Designing a nanobody against a putative bacterial pterin-4-alpha-carbinolamine dehydratase

Target sequence: MTTELLSDEQIATALQDLPDWTRSGDEISRTVQAESFPAAIALVDRVAEAAERAGHHPDIDIRWRTVTFTLSTHSAGGLTGRDIDLARQIDELAR

Starting nanobody: QVQLQESGGGLVQAGGSLRLSCAASEHADSIKFMGWFRQAPGKEREFVAAIFWSGGSTYYADSVKGRFTISRDNAKRTQYLQMSSLKPEDTAVYYCAALIRFSEGGSVYSALYWGQGTQVTVSS

Modelled complex:
């Protein structure tokens, strides 16, 4: 609730360290191809745990072994540090 | 809050059948998929079957293909696992899993939910 919108410059800077993430308007997304469906679900399960701890949740689309994570802070009307922080955690979990 | 209610577990002799059910509570805006995982003592949880809600596509672990059938009833937010030709190695706690998408005040997010598990025991 006290999370503030990032400027376009701040987002661009943050995304330099997140090369697998793509911005579209007020959202950033990453698509991961898991080795198998069980591996895709394991990744989603770990991401769900991280999201609960952070109090911030991605939209998750699963197409068999292909998982797309989409992040935005709709209550703030765009992208915030919470989106960037969770994107970093997802990257760690997706290794 | 979403809750998953499993039922249908029990004791059955090898070669027998059981039907598991799992219902998601009304707070789910949309279900992306539901499925089953199982865990035997001393082993890691393993995938059993999944059904994707929109298209109804189904997927199975190799160990259960041809013996288990997963299905859904969209109106009841319920999935079913028909287990046939059961073997002692199918003995495990079976957990319902659901990926559910929420829309609240323009926000969209997804969460993965797990049931408490139902025991399936297959005796020789």
């Amino acid at each position: 609730m006290t999370t503030e919108l990032l400027s376009d410059e701040q987002i661009a800077t943050a995304l330099q360290d997140l090369p697998d993430w793509t911005r579209s308007g007020d959202e950033i997304s990453r698509t991961v191809q898991a080795e198998s469906f069980p591996a895709a679900i394991a990744l989603v399960d770990r991401v769900a745990e991280a999201a609960e701890r952070a109090g911030h949740h991605p939209d998750i689309d699963i197409r068999w072994r292909t998982v797309t994570f989409t992040l935005s802070t709709h209550s703030a009307g765009g992208l915030t540090g919470r989106d960037i922080d969770l994107a970093r955690q997802i990257d760690e979990l997706a290794r | 809050q979403v809750q998953l209610q499993e039922s249908g577990g029990g004791l059955v002799q090898a070669g027998g059948s059981l039907r598991l059910s799992c219902a998601a509570s009304e707070h789910a805006d949309s279900i992306k998929f539901m499925g089953w995982f199982r865990q035997a003592p001393g082993k890691e949880r393993e995938f059993v079957a999944a059904i994707f809600w929109s298209g109804g596509s189904t997927y199975y672990a190799d160990s259960v293909k041809g013996r288990f059938t997963i299905s859904r009833d969209n109106a009841k937010r319920t999935q079913y696992l028909q287990m046939s030709s059961l073997k002692p190695e199918d003995t495990a706690v079976y957990y319902c899993a659901a990926l559910i998408r929420f829309s609240e005040g323009g926000s969209v997010y997804s969460a993965l939910y797990w049931g408490q598990g139902t025991q399936v025991t297959v005796s020789s």

The site combines a helical face of the target, including Phe37, Ile41, Val44 and Asp45, with a strand running from Asp59 to Arg63. Target His57, Pro58 and Trp64 flank that strand, and His74 lies nearby. At the start, binder Phe33, Phe47 and Phe52 cover the hydrophobic part, while CDR3 lies against the strand. Numbering is sequential along each chain, with no antibody scheme applied.

All structures here are computed, and every verdict on binding is a prediction drawn from them, not a measurement. Substitutions are always in the binder. Each mutant is made from, and compared with, the best design so far, called the reference.

Mutant 1. We put glycine in place of Tyr59, which rests on target Trp64, and arginine in place of Val108, which lies against target Asp59. Think of the pair as a predicted upgrade to binding; both are kept. Gly59 only grazes the tryptophan, but Arg108 adds a salt bridge to the aspartate. Giving an acid a positive partner is the likely gain, though the substitutions are not tested separately.

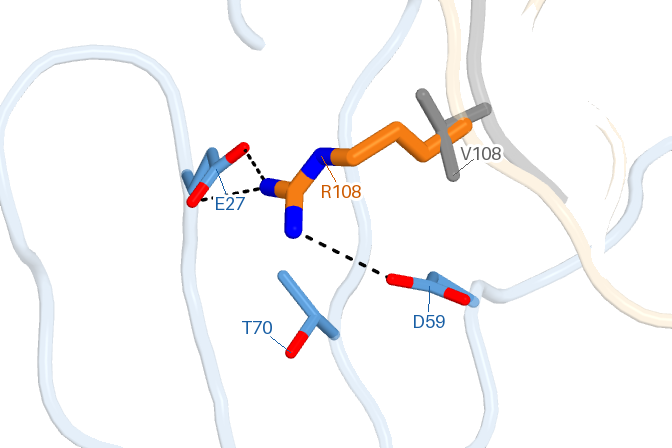
Arginine in place of Val108 near target Glu27, Asp59 and Thr70, with the old side chain gray, the new one orange and target residues blue. Here and below, any dashes link polar atoms that lie close in one sampled model; some don't hold up in repeat predictions, and the text doesn't count them.

Mutant 2. Here we have asparagine in place of Ser57, glutamine in place of Arg108 and threonine in place of Ser110. Ser57 touches target Trp64, Arg108 pairs with target Asp59, and Ser110 hydrogen-bonds to target Pro58, Asp59 and Ile60. The prediction is that this set weakens binding, so the reference stays. Thr110 preserves the hydrogen bonds, whereas Asn57 and Gln108 hardly reach their partners. The lost salt bridge is a plausible cause.

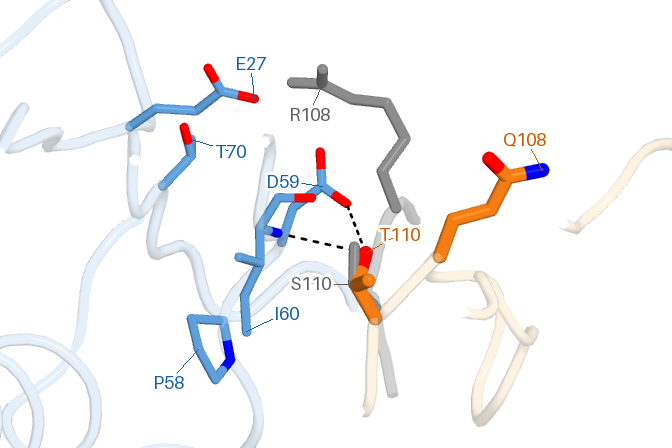
Threonine in place of Ser110 and glutamine in place of Arg108, with target Glu27, Pro58, Asp59, Ile60 and Thr70.

Mutant 3. Aspartate goes in place of both Thr58, which brushes target Trp64, and Ser110, which is bonded to the target strand. The computed result: a far worse binder, which we discard. No reliable pose emerges, so there are no new contacts to read. Asp110 would set a negative charge beside target Asp59, and repulsion is a reasonable suspect.

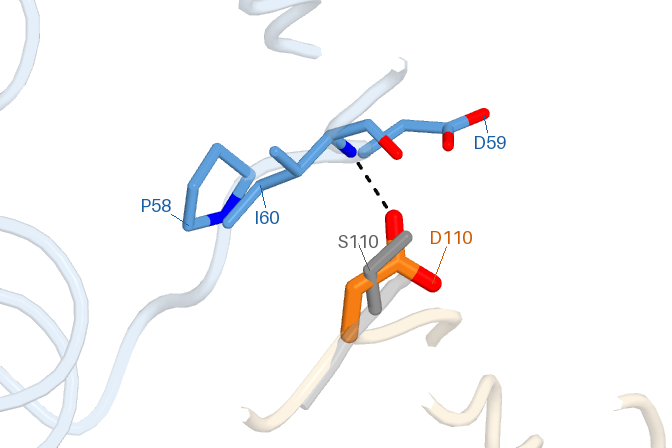
Aspartate in place of Ser110, with target Pro58, Asp59 and Ile60.

Mutant 4. We try tyrosine in place of Phe52, phenylalanine in place of Gly59 and isoleucine in place of Leu99. Phe52 nestles against target Phe37, Ile62 and Trp64, Gly59 skims target Trp64, and Leu99 touches target Ile60. Think of these as a large predicted downgrade, and set them aside. The complex cannot be modelled with confidence. A hydroxyl or an altered branch might fit poorly against hydrophobic residues, but we cannot identify the culprit.

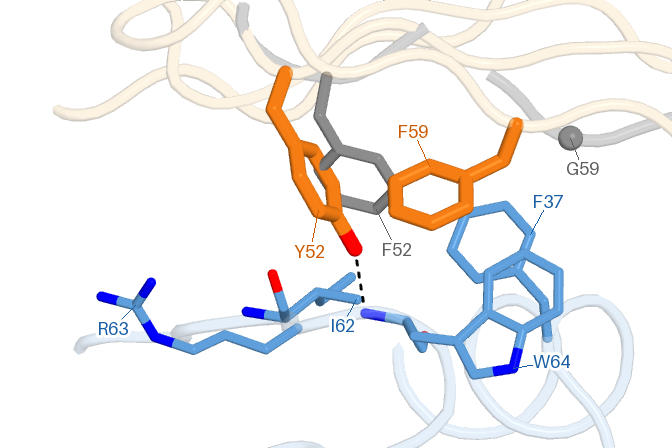
Tyrosine in place of Phe52 and phenylalanine in place of Gly59, with target Phe37, Ile62, Arg63 and Trp64.

Mutant 5. This has tryptophan in place of both Ser57 and Ser110, and methionine in place of Leu112. The serines meet target Trp64 and the strand, respectively, while Leu112 lies on target Val44 and Asp45. The expectation is that binding weakens greatly, and nothing is kept. Again the pose is uncertain. An indole is probably too bulky at position 110, where the two backbones come close enough to hydrogen-bond.

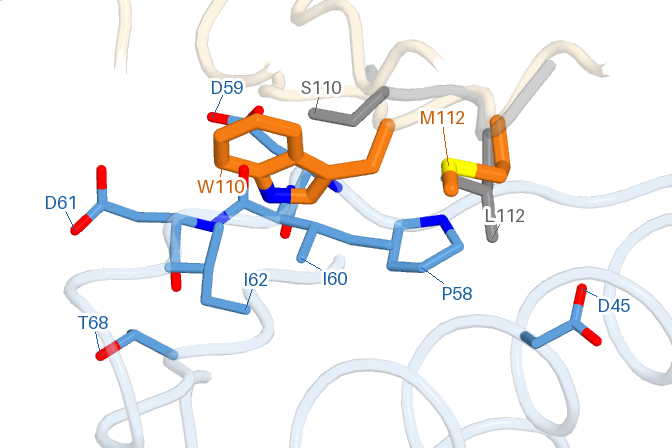
Tryptophan in place of Ser110 and methionine in place of Leu112, laid onto the reference pose, with target Asp45, Pro58 to Ile62, and Thr68.

Mutant 6. We put leucine in place of Phe33, aspartate in place of Ser57 and arginine in place of Ser103. Phe33 contacts target Ile41 and Ile62, Ser57 contacts target Trp64, and Ser103 has no lasting partner. In the model: a better binder, and the new reference. Leu33 makes only glancing contact, Asp57 stays against the tryptophan, and Arg103 finds no stable partner. Binder Phe47 now reaches target Ile41, while binder Trp114 loses its hydrogen bond to target Asp45. These contacts do not clearly explain the gain.

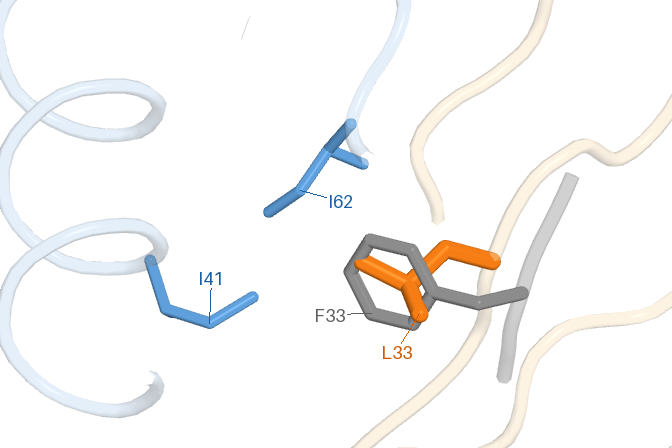
Leucine in place of Phe33, with target Ile41 and Ile62.

Mutant 7. The only substitution is valine in place of Phe52, whose ring spans target Phe37, Ile62 and Trp64. Think of it as a downgrade to predicted binding; the phenylalanine stays. Val52 reaches target Phe37 alone, and although binder Leu33 settles against target Ile62, that apparently does not compensate. Valine is hydrophobic too, so this patch seems to need the reach of the ring.

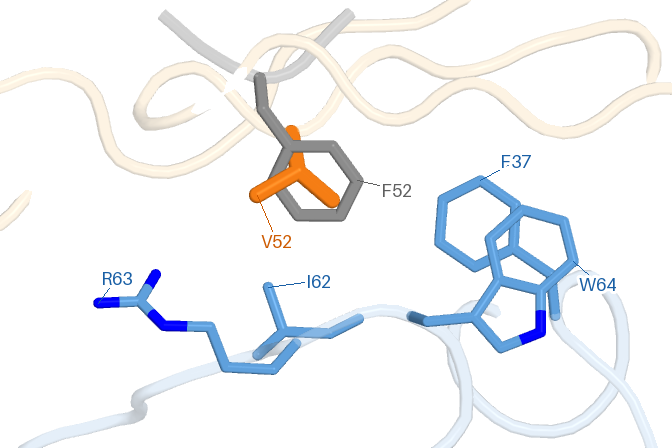
Valine in place of Phe52, with target Phe37, Ile62, Arg63 and Trp64.

Mutant 8. Next come glutamine in place of Arg101, alanine in place of Glu104 and threonine in place of Ser110. Arg101 forms a salt bridge with target Asp59, Glu104 grazes target His74, and Ser110 bonds to the strand. The prediction is that binding is about unchanged, so the reference stands. Gln101 hydrogen-bonds to the same aspartate, Ala104 has no regular contact, and Thr110 reproduces the serine's bonds. Elsewhere some hydrophobic contacts go, and binder Trp114 regains its bond to target Asp45. Threonine therefore looks tolerable at 110, which suggests that mutant 2 suffers from its other substitutions.

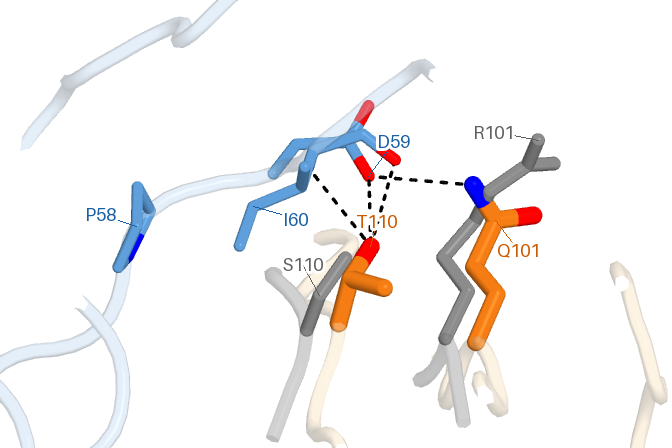
Threonine in place of Ser110 and glutamine in place of Arg101, with target Pro58, Asp59 and Ile60.

Mutant 9. We put glycine in place of Ala50, isoleucine in place of Ser107, serine in place of Tyr109 and glutamate in place of Ser110. The old residues touch target Phe37, His74, His57 and the strand, in that order. The predicted result: a far worse binder, also dropped. It has no dependable pose. An acid beside target Asp59 is again suspect, but removing the ring next to target His57 could matter as well.

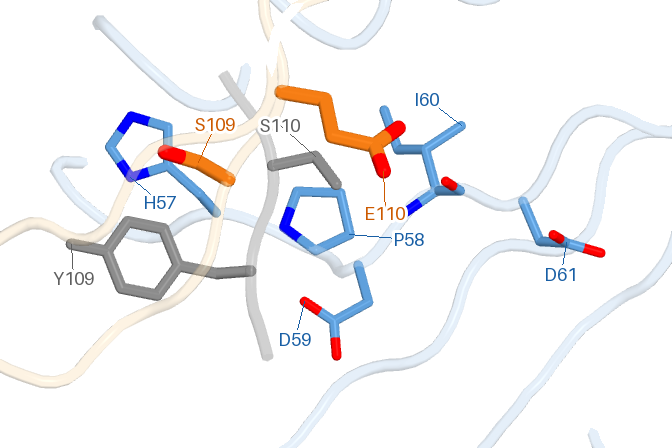
Glutamate in place of Ser110 and serine in place of Tyr109, with target His57 to Asp61.

Mutant 10. This carries aspartate in place of Glu104, asparagine in place of Ser107, glutamate in place of Arg108 and isoleucine in place of Tyr109. Glu104 brushes target His74 and Ser107 rests on it, while Arg108 lies along target Asp59 and Tyr109 against target His57. Think of the set as a large downgrade to computed binding, and leave it behind. The model gives no trustworthy placement. Charge reversal beside target Asp59 may be responsible, although the ring at 109 is missing here too.

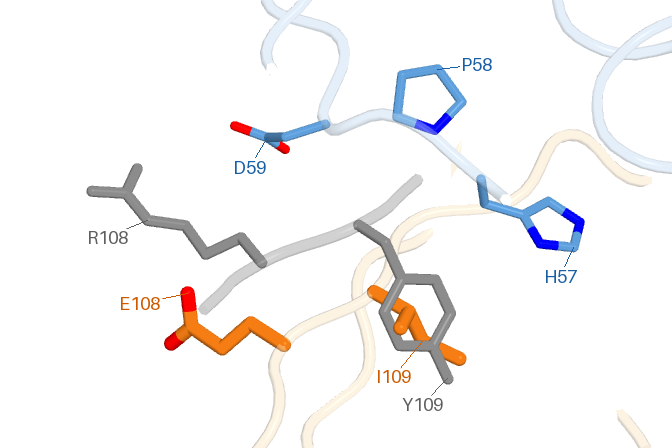
Glutamate in place of Arg108 and isoleucine in place of Tyr109, laid onto the reference pose, with target His57, Pro58 and Asp59.

Mutant 11. We put histidine in place of Lys32, which pairs with target Asp61 in the starting design but has no steady partner in the reference. The prediction is that this strengthens binding, and it is carried forward. His32 lies against target Ile62 and hydrogen-bonds to its backbone. Binder Arg101 also gains a salt bridge to target Asp61 and a hydrogen bond to the backbone of target Ile60. The credit belongs to this lone substitution, probably because a compact polar ring suits the strand and lets the arginine take up the acid.

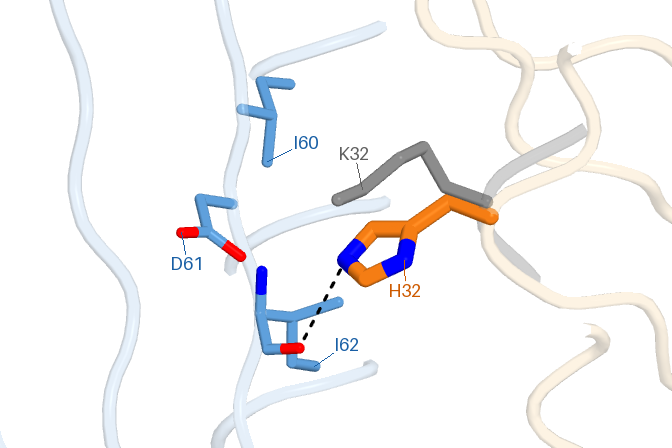
Histidine in place of Lys32, with target Ile60, Asp61 and Ile62.

Mutant 12. Now we have lysine in place of His32, tyrosine in place of Gly59 and alanine in place of Arg108. His32 bonds to target Ile62, Gly59 skims target Phe37 and Trp64, and Arg108 pairs with target Asp59. By prediction: a far worse binder, so the reference holds. Lys32 bridges to target Asp61 and Tyr59 touches both aromatics, but Ala108 scarcely meets the aspartate, and binder Phe52 and Asp57 lose target Trp64. The new contacts seem a poor trade for those of the histidine and arginine.

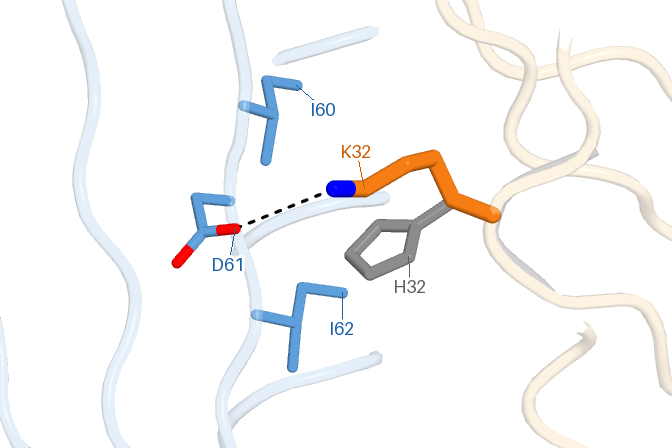
Lysine in place of His32, with target Ile60, Asp61 and Ile62.

Mutant 13. We put arginine in place of Ser54, glycine in place of Glu104, phenylalanine in place of Tyr109 and histidine in place of Ala111. Ser54 and Glu104 have no persistent contacts, Tyr109 rests on target His57, and Ala111 just reaches target Glu52 and His57. Think of these as a predicted upgrade; all are kept. Arg54 and Gly104 remain without partners, Phe109 retains the contact with target His57, and His111 leans on that residue while hydrogen-bonding to target Glu52. Binder Gly106 gains a backbone hydrogen bond to target His74, and binder Arg108 reaches target Thr70. Filling the space at 111 is a plausible benefit, though no mutant isolates it.

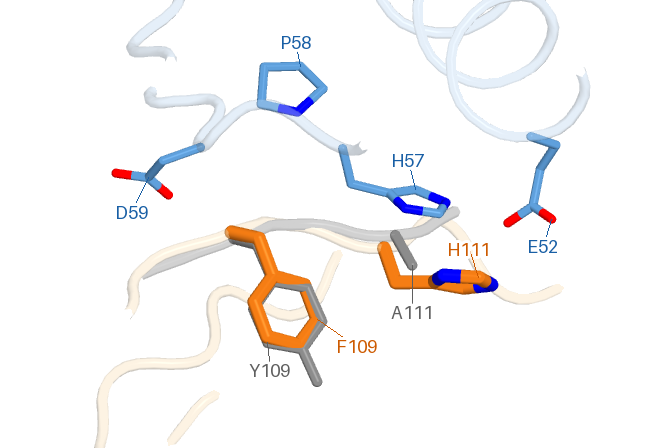
Phenylalanine in place of Tyr109 and histidine in place of Ala111, with target Glu52, His57, Pro58 and Asp59.

Mutant 14. Asparagine goes in place of Ser107, which sits against target His74. The expectation is that binding stays about the same, and the serine is retained. Asn107 makes the same contact and adds nothing. This makes it an unlikely sole cause of the loss in mutant 10.

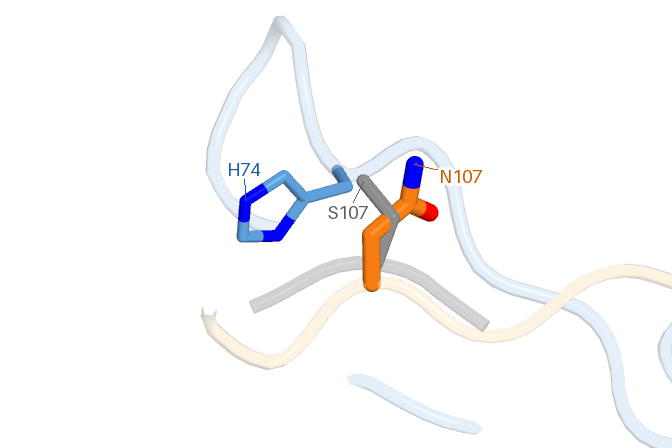
Asparagine in place of Ser107, with target His74.

Mutant 15. We try valine in place of Thr58, aspartate in place of Ser107 and leucine in place of Arg108. Thr58 grazes target Trp64, Ser107 touches target His74, and Arg108 now bridges to both target Glu27 and Asp59. The modelled result: a worse binder, which is not kept. Val58 remains peripheral, and Asp107 gains hydrogen bonds to target Ser72 and the His74 backbone, although binder Gly106 loses its own. Leu108 touches target Asp59 but cannot pair with either acid, which probably outweighs the gains.

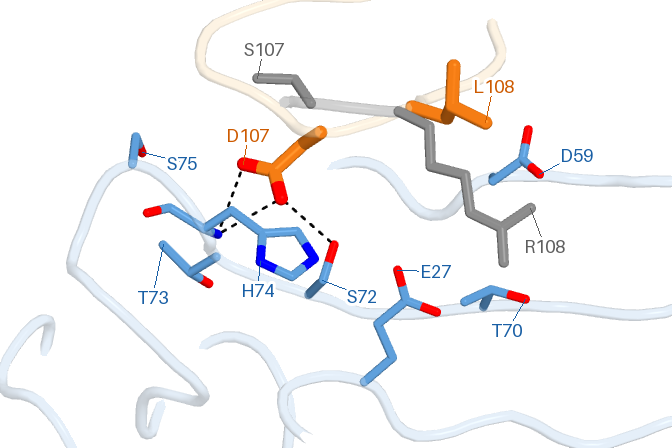
Leucine in place of Arg108 and aspartate in place of Ser107, with target Glu27, Asp59, Thr70, and Ser72 to Ser75.

Mutant 16. We put threonine in place of Ser107, the neighbor of target His74. Think of it as a neutral substitution for predicted binding; the reference is unchanged. Thr107 rests on the histidine just as serine and asparagine do, so this position seems to accept various small polar side chains.

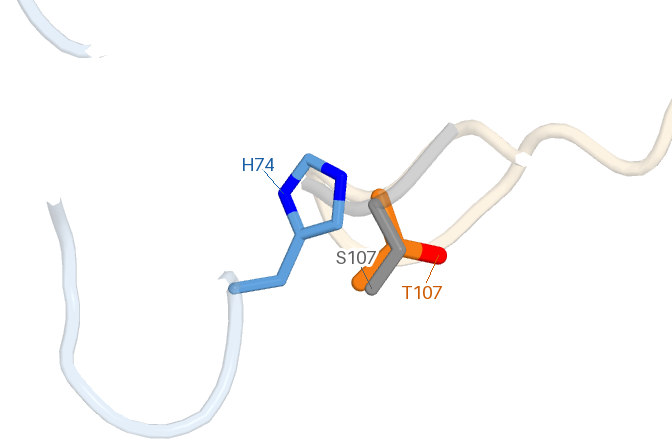
Threonine in place of Ser107, with target His74.

Mutant 17. This has lysine in place of Thr58, at the fringe of target Trp64, and glycine in place of Ser110, which bonds to target Pro58, Asp59 and Ile60. The prediction is that binding weakens greatly, and the pair is discarded. The binder shifts, leaving Lys58 without a regular partner and Gly110 only brushing target Ile60. Binder Arg108 loses target Glu27, and binder Phe47 and Asp57 lose contacts too. Glycine lacks the hydroxyl and frees the backbone, which may unseat CDR3, though the lysine could contribute.

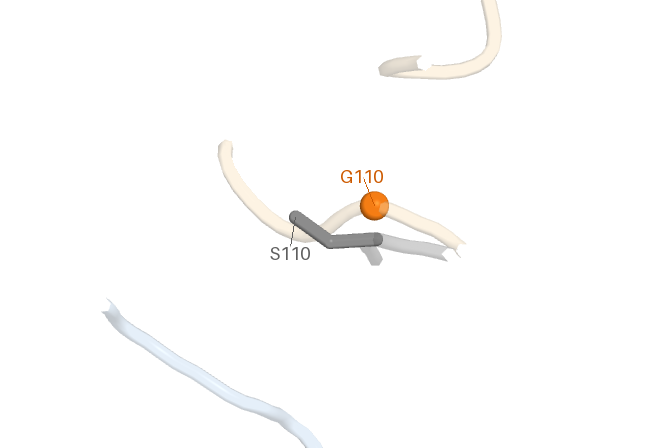
Glycine in place of Ser110, with the old binder laid onto the new pose and no target residue close enough to draw.

The best design overall is mutant 13, which also carries the substitutions of mutants 1, 6 and 11. It is predicted to bind far better than the start, with a confidently modelled interface.

Final sequence: QVQLQESGGGLVQAGGSLRLSCAASEHADSIHLMGWFRQAPGKEREFVAAIFWRGGDTGYADSVKGRFTISRDNAKRTQYLQMSSLKPEDTAVYYCAALIRFRGGGSRFSHLYWGQGTQVTVSS

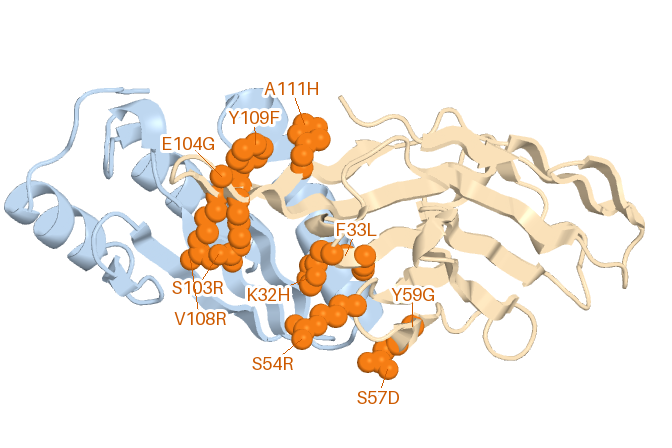
The whole final complex, with the target pale blue, the binder pale orange and side chains that differ from the start as orange spheres.

What does this target want? Along its strand, the predictions favor a small hydroxyl side chain at binder position 110, serine or threonine, with positive charge around it. In the final model, binder Arg101, Arg103 and Arg108 all pair with target Asp59, with Arg101 also reaching target Asp61 and Arg108 target Glu27. Arginine at 108 has the most consistent support, while glutamine appears tolerable at 101. Binder Arg45, never varied, pairs with target Asp45 and Glu49.

The predictions also favor histidine at binder 32 against target Ile62, and phenylalanine at binder 52 across target Phe37, Ile62 and Trp64, with binder Phe47 and Leu99 supplying further hydrophobic contact. These two choices at 32 and 52 rest on single substitutions. An aromatic ring at binder 109 and histidine at 111, both beside target His57, are supported only in combination with other changes. Binder 107 is permissive toward small polar residues.

Avoid shrinking binder Phe52 to valine or returning lysine to position 32. The predictions also argue against giving up Arg108, putting an acid, tryptophan or glycine at 110, or removing the ring at 109, although each of those warnings comes from mutants with several substitutions.